Side-chain swaps in a nanobody against the DRBM domain of ribonuclease 3

Target, the DRBM domain of Psychromonas ingrahamii ribonuclease 3: DPKTRLQEHLQSRKQPLPIYEVLEIKGEAHNQRFTMSCSIDGLKSVQGQGTSRRKAEQIAANKMLDSLSG

Starting nanobody (VHH): QVQLQESGGGLVQAGGSLRLSCAVSGSISSFLALDWYRQAPGKQRELVASLTEYGNTEYADSVKGRFTITRDNAKNTVYLQMNSLKPEDTAVYYCHAIRSSPLRPGKLDPYWGQGTQVTVSS

Predicted starting complex, target first:
């Protein structure tokens, strides 16, 4: 689970925990899409989109993990 | 001025049930999504349940089949029915709502309650 991996990565480095926010909700019944941000205080913010809020959060967390390892 | 006020939290034994309530000032039907979040000590705040304006629901994997989000438009209240509670459900539970910002075109306004503690003892 990328949210758990991100939390563990940040805690091992004594960094703040990530904050997830909903930036956008589009679409109608059965076809909604969500944009979520994943932010680390004082560092970065990335975004993810998905068909559910949970999926969008996972995508944002993966993007954050990738950016921290590169 | 949207205000959210949670109630129904408390101490319960494992296997028990609680129903959380969130009273919303104004019309609940004006919101794009109504949610419950929780946060345990040392963990990030996580989405537990969400109910969109179209009636679509979403649940965290850890609570599927045990928790149910509902709303009562006449009472402007959101509920979280929590069954088969486990010690790992111990957390502060927050009511959360989202609507289009009247002051910032294209932006969303989030609203948070103050939280209610749920403690599940083994």
């Amino acid at each position: 689970d990328p949210k758990t991996r991100l939390q563990e990565h940040l805690q091992s480095r004594k960094q703040p925990l990530p904050i997830y926010e909903v930036l956008e909700i589009k679409g109608e019944a059965h076809n909604q899409r969500f944009t979520m941000s994943c932010s680390i205080d004082g560092l970065k913010s990335v975004q993810g989109q998905g068909t559910s809020r949970r999926k969008a959060e996972q995508i944002a967390a993966n993007k954050m993990l990738d950016s921290l390892s590169g | 001025q949207v205000q959210l006020q949670e109630s129904g939290g408390g101490l319960v034994q494992a296997g028990g049930s609680l129903r959380l309530s969130c009273a919303v000032s104004g019309s609940i039907s004006s919101f794009l999504a109504l949610d419950w979040y929780r946060q345990a000590p040392g963990k990030q705040r996580e989405l537990v349940a969400s109910l969109t304006e179209y009636g679509n629901t979403e649940y965290a994997d850890s609570v599927k089949g045990r928790f149910t989000i509902t709303r009562d438009n006449a009472k402007n209240t959101v509920y979280l029915q929590m069954n088969s509670l486990k010690p790992e459900d111990t957390a502060v539970y927050y009511c959360h709502a989202i609507r289009s910002s009247p002051l910032r075109p294209g932006k969303l306004d989030p609203y948070w309650g103050q939280g209610t503690q749920v403690t599940v003892s083994s």

The site lay across the target's strands, notably Val22 to Ile25 and Phe34, and took in loop residues Leu17, Ala29, Gln32 and Ser52 and the helical pair Arg53 and Arg54. In the starting design, CDR3 rested on the strand bearing Val22, CDR2 reached Gln32 and Ser52, and CDR1 joined framework residues around Arg53. Numbering is sequential along each chain and follows no antibody scheme.

All structures and outcomes here were computed, and none was measured in an assay. A script chose the swaps, and each candidate was built on and compared with the incumbent, the best design so far.

1. Thr52→Val altered a CDR2 residue that lay against target Gln32 and hydrogen-bonded to it. The candidate ranked lower and was dropped. No reliable pose emerged, but valine is nearly threonine's shape without the hydroxyl, so loss of the hydrogen bond was the likely cost.

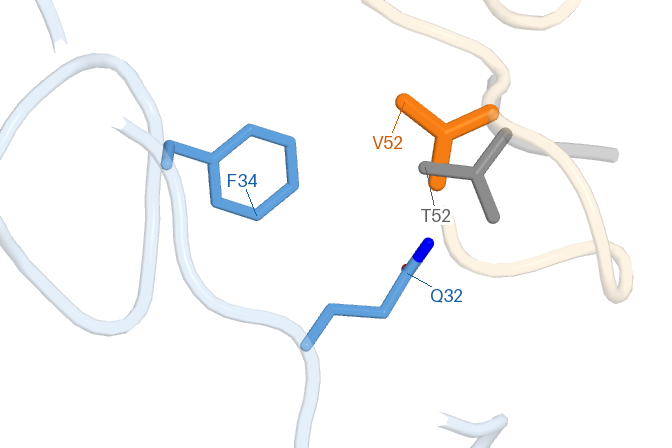
Thr52→Val beside target Gln32 and Phe34, with the old side chain gray, the new one orange and target residues blue. These views use one predicted model apiece and draw its polar contacts as dashes; a bond that most other predictions lack is treated as absent in the text.

2. Glu58→Gln in CDR2 was paired with Ile98→Tyr in CDR3. Glu58 had lain along target Ser52, Arg53 and Arg54, hydrogen-bonding to the serine and to the backbone of both arginines, while Ile98 had touched target Val22. The modelled interaction got much weaker, and the starting design stayed. The candidate could not be placed with confidence. Losing a negative charge beside the arginines or crowding Val22 with a ring could each have been responsible.

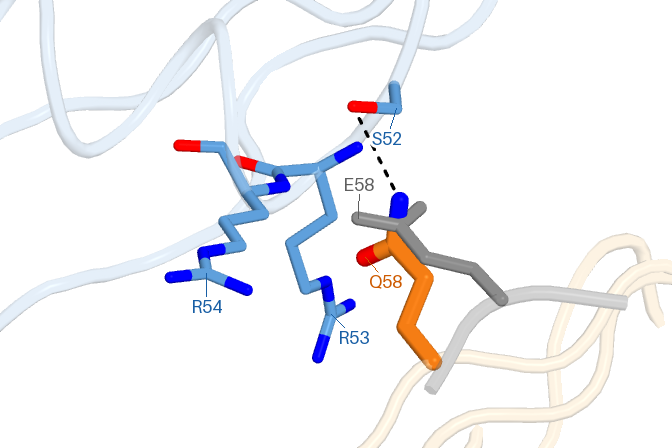
Glu58→Gln with target Ser52, Arg53 and Arg54.

3. Asn56→Asp changed a CDR2 hydrogen-bond partner of target Gln32, and Leu108→Ile a CDR3 residue resting on target Val22, Leu23 and Glu24. The pair was predicted to impair binding severely and was discarded. With the pose uncertain, the effect of the new charge could not be told from that of the altered branching.

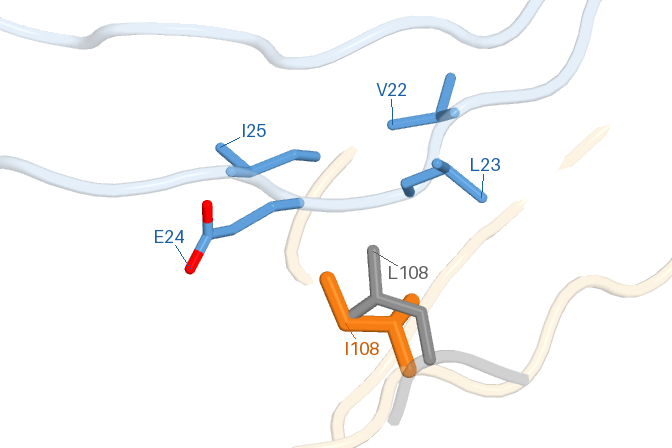
Leu108→Ile, laid onto the incumbent's pose, with target Val22 to Ile25.

4. Leu32→Phe in CDR1 came with Tyr54→Leu in CDR2. Leu32 had only grazed target Ile25, whereas Tyr54 had covered target Glu28, Ala29 and Gln32. This candidate ranked far below the incumbent and had no dependable pose. The phenyl ring may have been too large for its place, or leucine may have fitted the target loop poorly.

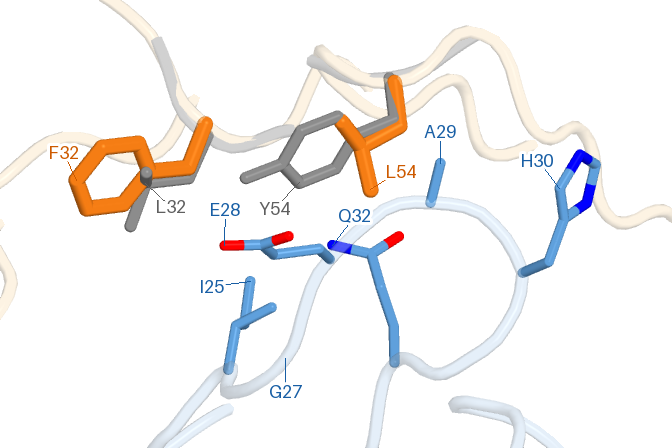
Tyr54→Leu and Leu32→Phe, laid onto the incumbent's pose, near target Ile25, Glu28, Ala29 and Gln32.

5. Leu32→Ile and Tyr54→Asn revisited the same residues, one at the edge of target Ile25 and the other on the loop around target Ala29. The swaps were expected to hurt greatly, and neither was kept. Again the binding geometry was unresolved. Because both candidates changed both positions, either position could have been the sensitive one.

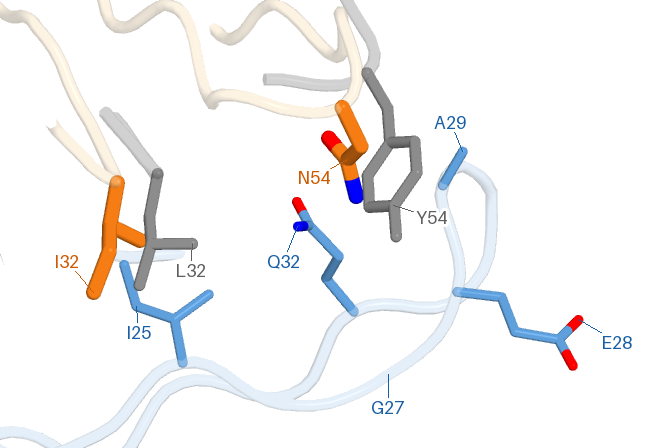
Tyr54→Asn and Leu32→Ile near target Ile25, Glu28, Ala29 and Gln32.

6. Asp35→Ser replaced the CDR1 residue that formed a salt bridge with target Arg53, and Thr52→Leu replaced a hydrogen-bond partner of target Gln32. The modelled interface deteriorated sharply, leaving the starting design in place. No trustworthy pose was found. Serine cannot balance arginine's charge and a leucine side chain cannot hydrogen-bond, so both swaps plausibly contributed.

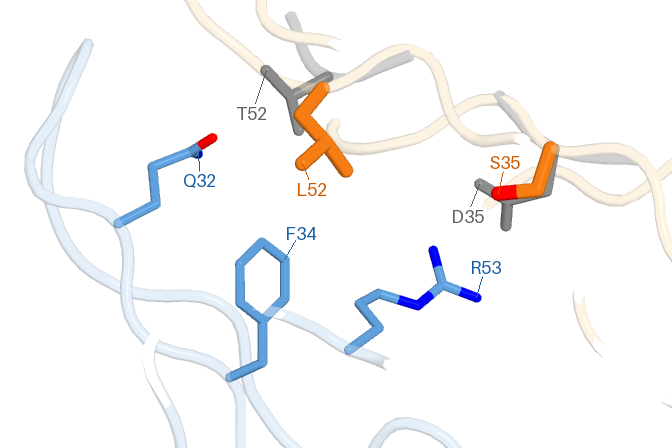
Thr52→Leu and Asp35→Ser, laid onto the incumbent's pose, with target Gln32, Phe34 and Arg53.

7. Ala33→Leu enlarged a CDR1 residue that had scarcely reached target Ile25 and Arg53. The candidate ranked higher and became the incumbent. Leu33 settled against target Val22, Ile25 and Phe34, and binder Leu32 now pressed on Ile25 too. In the framework, Gln44 gained contact with target Leu17 but lost hydrogen bonds to target Lys3 and Gln7, and Gly42 lost its bond to target Gln11. Covering a hydrophobic patch that alanine had left unfilled apparently outweighed those losses.

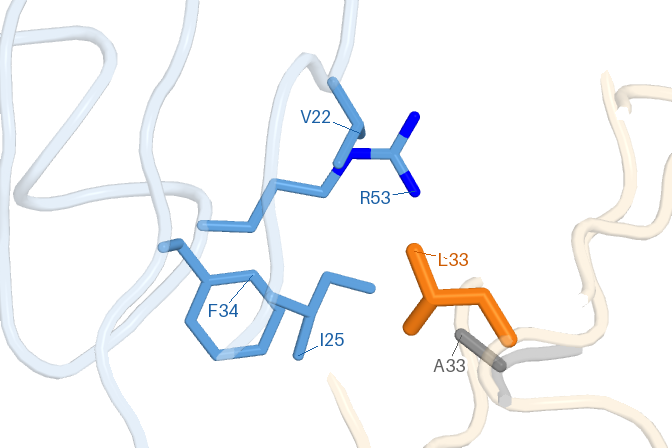
Ala33→Leu with target Val22, Ile25, Phe34 and Arg53.

8. Asp35→Thr and, in CDR2, Ser50→Val both changed partners of target Arg53, which the aspartate had held by a salt bridge and the serine by a hydrogen bond. The modelled interaction became far weaker, and the candidate was set aside. Its pose was uncertain, but the swaps probably left the arginine's charged end short of polar partners.

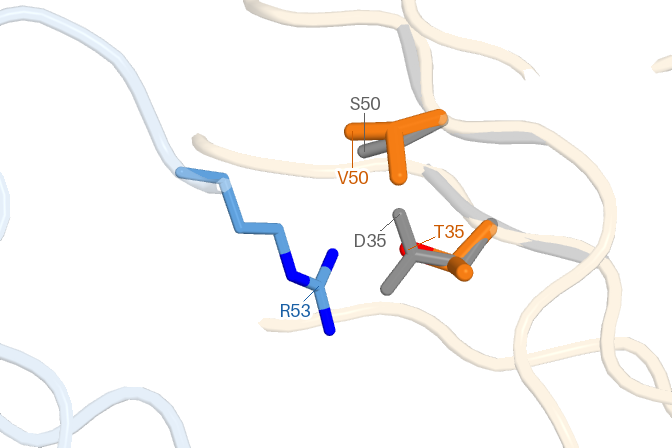
Ser50→Val and Asp35→Thr, laid onto the incumbent's pose, with target Arg53.

9. Glu53→Arg reversed the charge of a CDR2 residue that brushed target Gln32, while Leu103→Ile changed a CDR3 residue with no lasting target contact. The ranking was essentially unchanged, so the incumbent stood. Neither new side chain engaged the target steadily, which probably explained why even a charge reversal mattered so little.

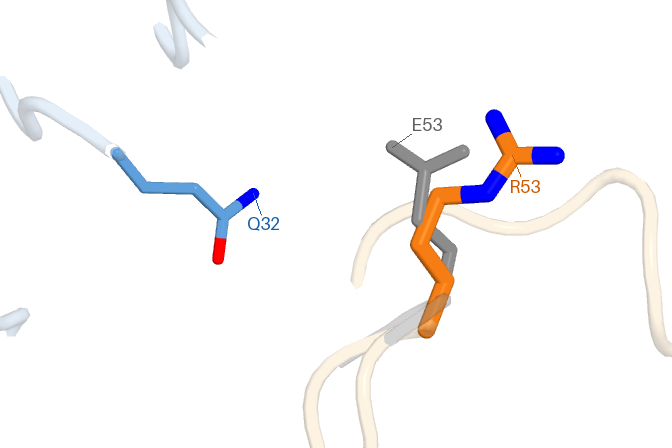
Glu53→Arg beside target Gln32.

10. Leu108→Phe put an aromatic ring where leucine had lain on target Val22, Leu23 and Glu24. The swap was predicted to impair binding and was not retained. Phe108 touched the same residues, and binder Glu58 gained contact with target Arg54, so the contacts did not explain the result. A rigid ring may simply have matched the strand's surface less well.

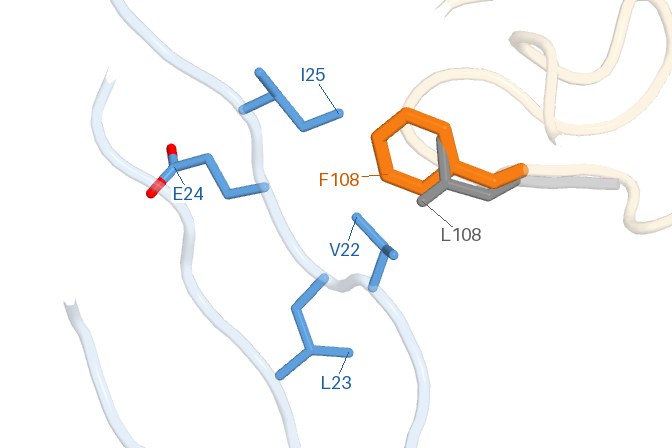
Leu108→Phe with target Val22 to Ile25, the incumbent laid onto the candidate's pose.

11. Ser50→Asn was combined with Glu53→Ile. The serine had hydrogen-bonded to target Arg53, and the glutamate had just reached target Gln32. The modelled interface deteriorated, and the incumbent was kept. Asn50 made only glancing contact with Arg53, and Ile53 had no steady partner. Since binder position 53 had tolerated arginine, the missing serine bond was the likelier cause.

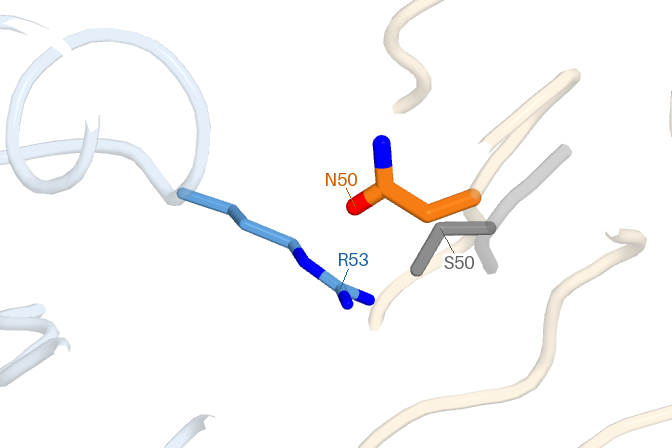
Ser50→Asn beside target Arg53.

12. Asp35→Glu lengthened the salt-bridge partner of target Arg53, and Pro110→Lys replaced a CDR3 residue that had made no persistent contact. The modelled interaction got stronger, and both swaps were carried forward. Glu35 kept the salt bridge and also packed against Arg53, while Lys110 hydrogen-bonded to the backbone of target Val22. Binder Glu58 gained contact with target Arg54, and Leu108 lost contact with target Glu24. The acid's longer reach, the new bond to the strand, or both could have accounted for the gain.

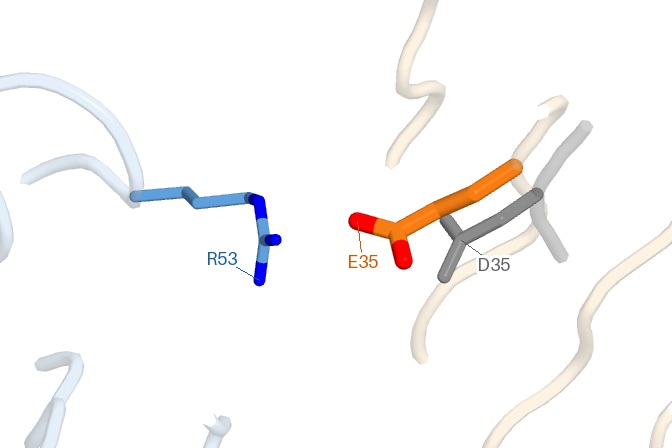
Asp35→Glu beside target Arg53.

13. Glu53→Arg was now tried alone, at a position still only marginally in touch with target Gln32. The candidate ranked about level with the incumbent and was not adopted. The arginine again found no stable partner, suggesting that charge at this binder position counted for little.

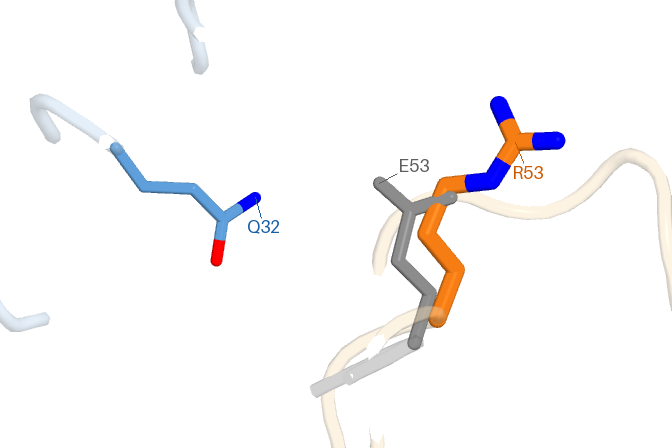
Glu53→Arg with target Gln32.

14. Glu53→Gln neutralized that same neighbour of target Gln32, and Tyr54→Ala removed the ring that had lain over target Glu28, Ala29 and Gln32. Together they were predicted to improve binding, giving a new incumbent. Gln53 and Ala54 both touched Ala29. Binder Gln44 gained contact with target Pro16 and a hydrogen bond to the backbone of target Leu17, and Leu108 regained target Glu24. A smaller residue may have let the nanobody settle differently, although neither swap was isolated. The tyrosine was dispensable here, which cast more suspicion on the Leu32 swaps in candidates 4 and 5.

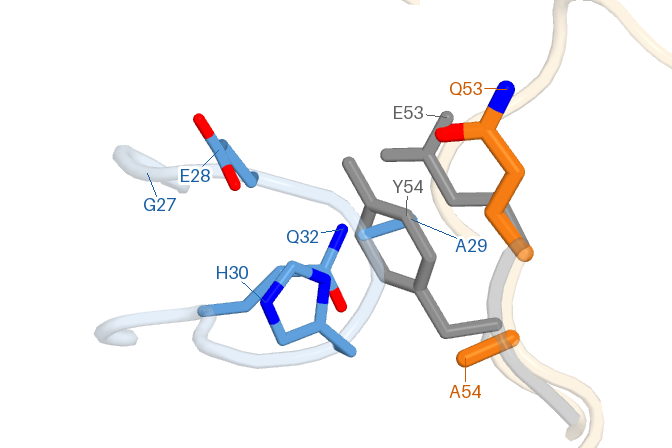
Tyr54→Ala and Glu53→Gln with target Gly27 to His30 and Gln32.

15. Tyr59→Asn changed a CDR2 residue that skimmed target Arg54, and Leu108→Phe one that now rested on target Glu24. The candidate ranked much lower and was dropped. Asn59 still only skimmed Arg54, while Phe108 touched Glu24 and target Ile25. These contacts offered little explanation. Phenylalanine had already been unfavourable alone, and losing the tyrosine may have added to the cost.

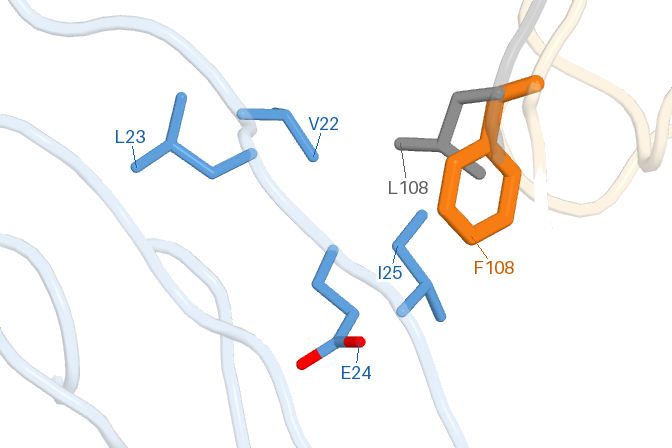
Leu108→Phe with target Val22, Leu23, Glu24 and Ile25.

16. Glu35→Leu accompanied Leu108→Phe, replacing the salt-bridge partner of target Arg53 and the residue lying on target Glu24. The modelled interface deteriorated greatly, and the incumbent remained. No pose could be assigned with confidence. Leucine offered the arginine no countercharge, a probable penalty on top of any from the phenylalanine.

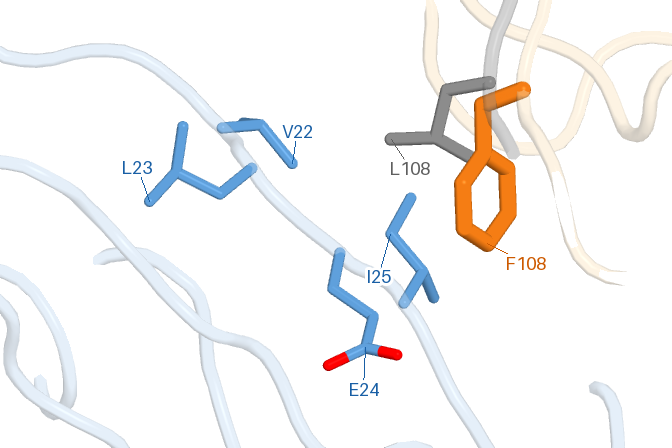
Leu108→Phe alongside target Val22 to Ile25.

17. Phe31→Met changed a CDR1 residue without steady target contact, and Leu108→Ile reshaped the side chain on target Glu24. The swaps were expected to help, and the candidate became the incumbent. Met31 also lacked a steady partner, but Ile108 lay on target Val22 and Leu23. The backbone of binder Leu32 gained a hydrogen bond to target Gln32, while Gln44 lost contact with target Pro16. Isoleucine may have suited the hydrophobic part of the strand, or methionine may have let CDR1 adjust. In hindsight, Asn56→Asp looked the likelier liability in candidate 3, though the surrounding sequence had since changed.

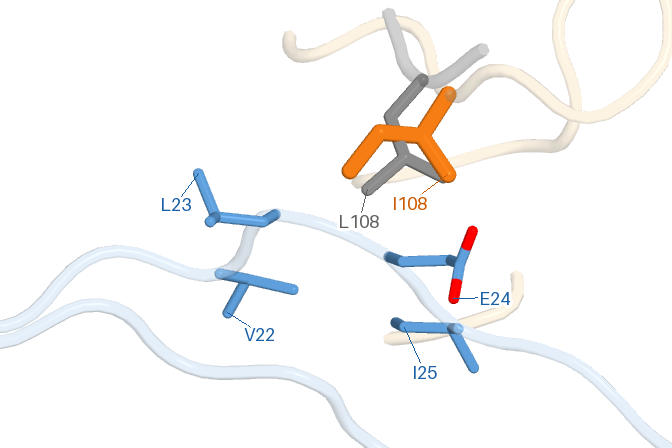
Leu108→Ile with target Val22, Leu23, Glu24 and Ile25.

18. Gln53→Asn and Lys110→Asn shortened the residue touching target Ala29 and the one bonded to the backbone of target Val22. The modelled interaction got much weaker, and neither swap was kept. Asn53 hydrogen-bonded to target Gln32, but binder Leu32 lost its bond to that residue and Asn110 made no steady contact. Binder Ala54 gained contact with Ala29, and Glu58 a bond to the backbone of target Arg53. These gains apparently did not make up for the lost bonds, although the two swaps' shares could not be separated.

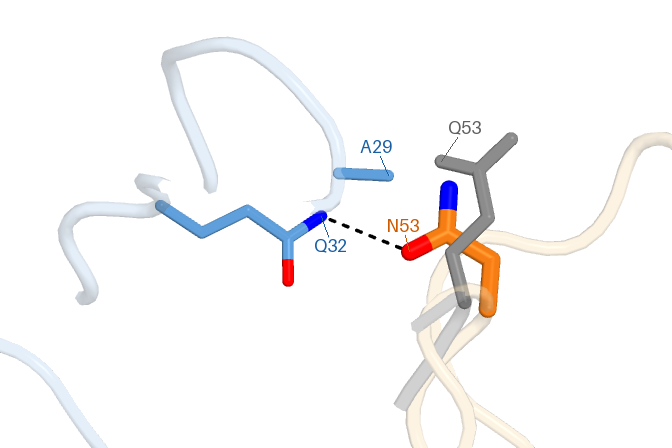
Gln53→Asn with target Ala29 and Gln32.

The best design overall was candidate 17, which ranked far higher than the start and had a confidently predicted interface. It carried Phe31→Met, Ala33→Leu, Asp35→Glu, Glu53→Gln, Tyr54→Ala, Leu108→Ile and Pro110→Lys.

Final nanobody: QVQLQESGGGLVQAGGSLRLSCAVSGSISSMLLLEWYRQAPGKQRELVASLTQAGNTEYADSVKGRFTITRDNAKNTVYLQMNSLKPEDTAVYYCHAIRSSPLRPGKIDKYWGQGTQVTVSS

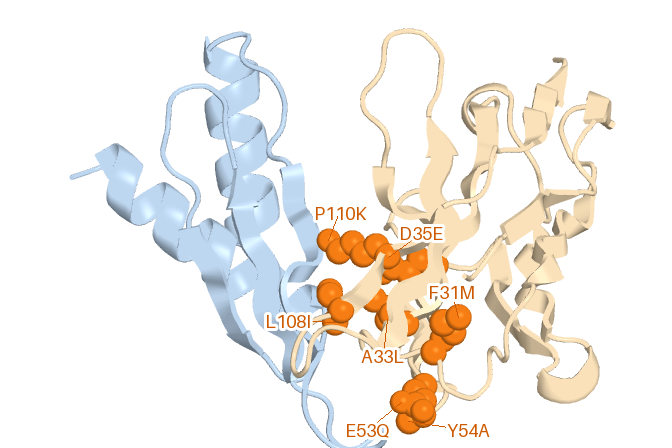
The whole final complex, with the target pale blue, the binder pale orange and side chains that differ from the start as orange spheres.

The predictions favoured a binder that surrounded target Arg53, with an acid at position 35, a small hydroxyl at 50, a hydrogen bond from Tyr37 and packing from Leu47. Beside these, binder Glu58 held target Ser52 and Arg54, and the backbone of Tyr59 bonded to Arg54. Every candidate that removed the acid at 35 or 58 ranked far lower, though each also carried another swap.

On the strands, the predictions favoured branched aliphatic side chains at binder positions 32, 33, 98 and 108, covering target Val22, Leu23, Ile25 and Phe34. Leucine at 33 was the only gain traced to a single swap. Lysine at 110, bonded to the strand's backbone, and glutamine at 53 with alanine at 54, near target Ala29, were favoured in combinations, while positions 53 and 103 showed some tolerance. The clearest things to avoid were phenylalanine at 108 and loss of the hydroxyl at 52. Paired swaps also argued, less directly, against tyrosine at 98, aspartate at 56 and replacing Leu32.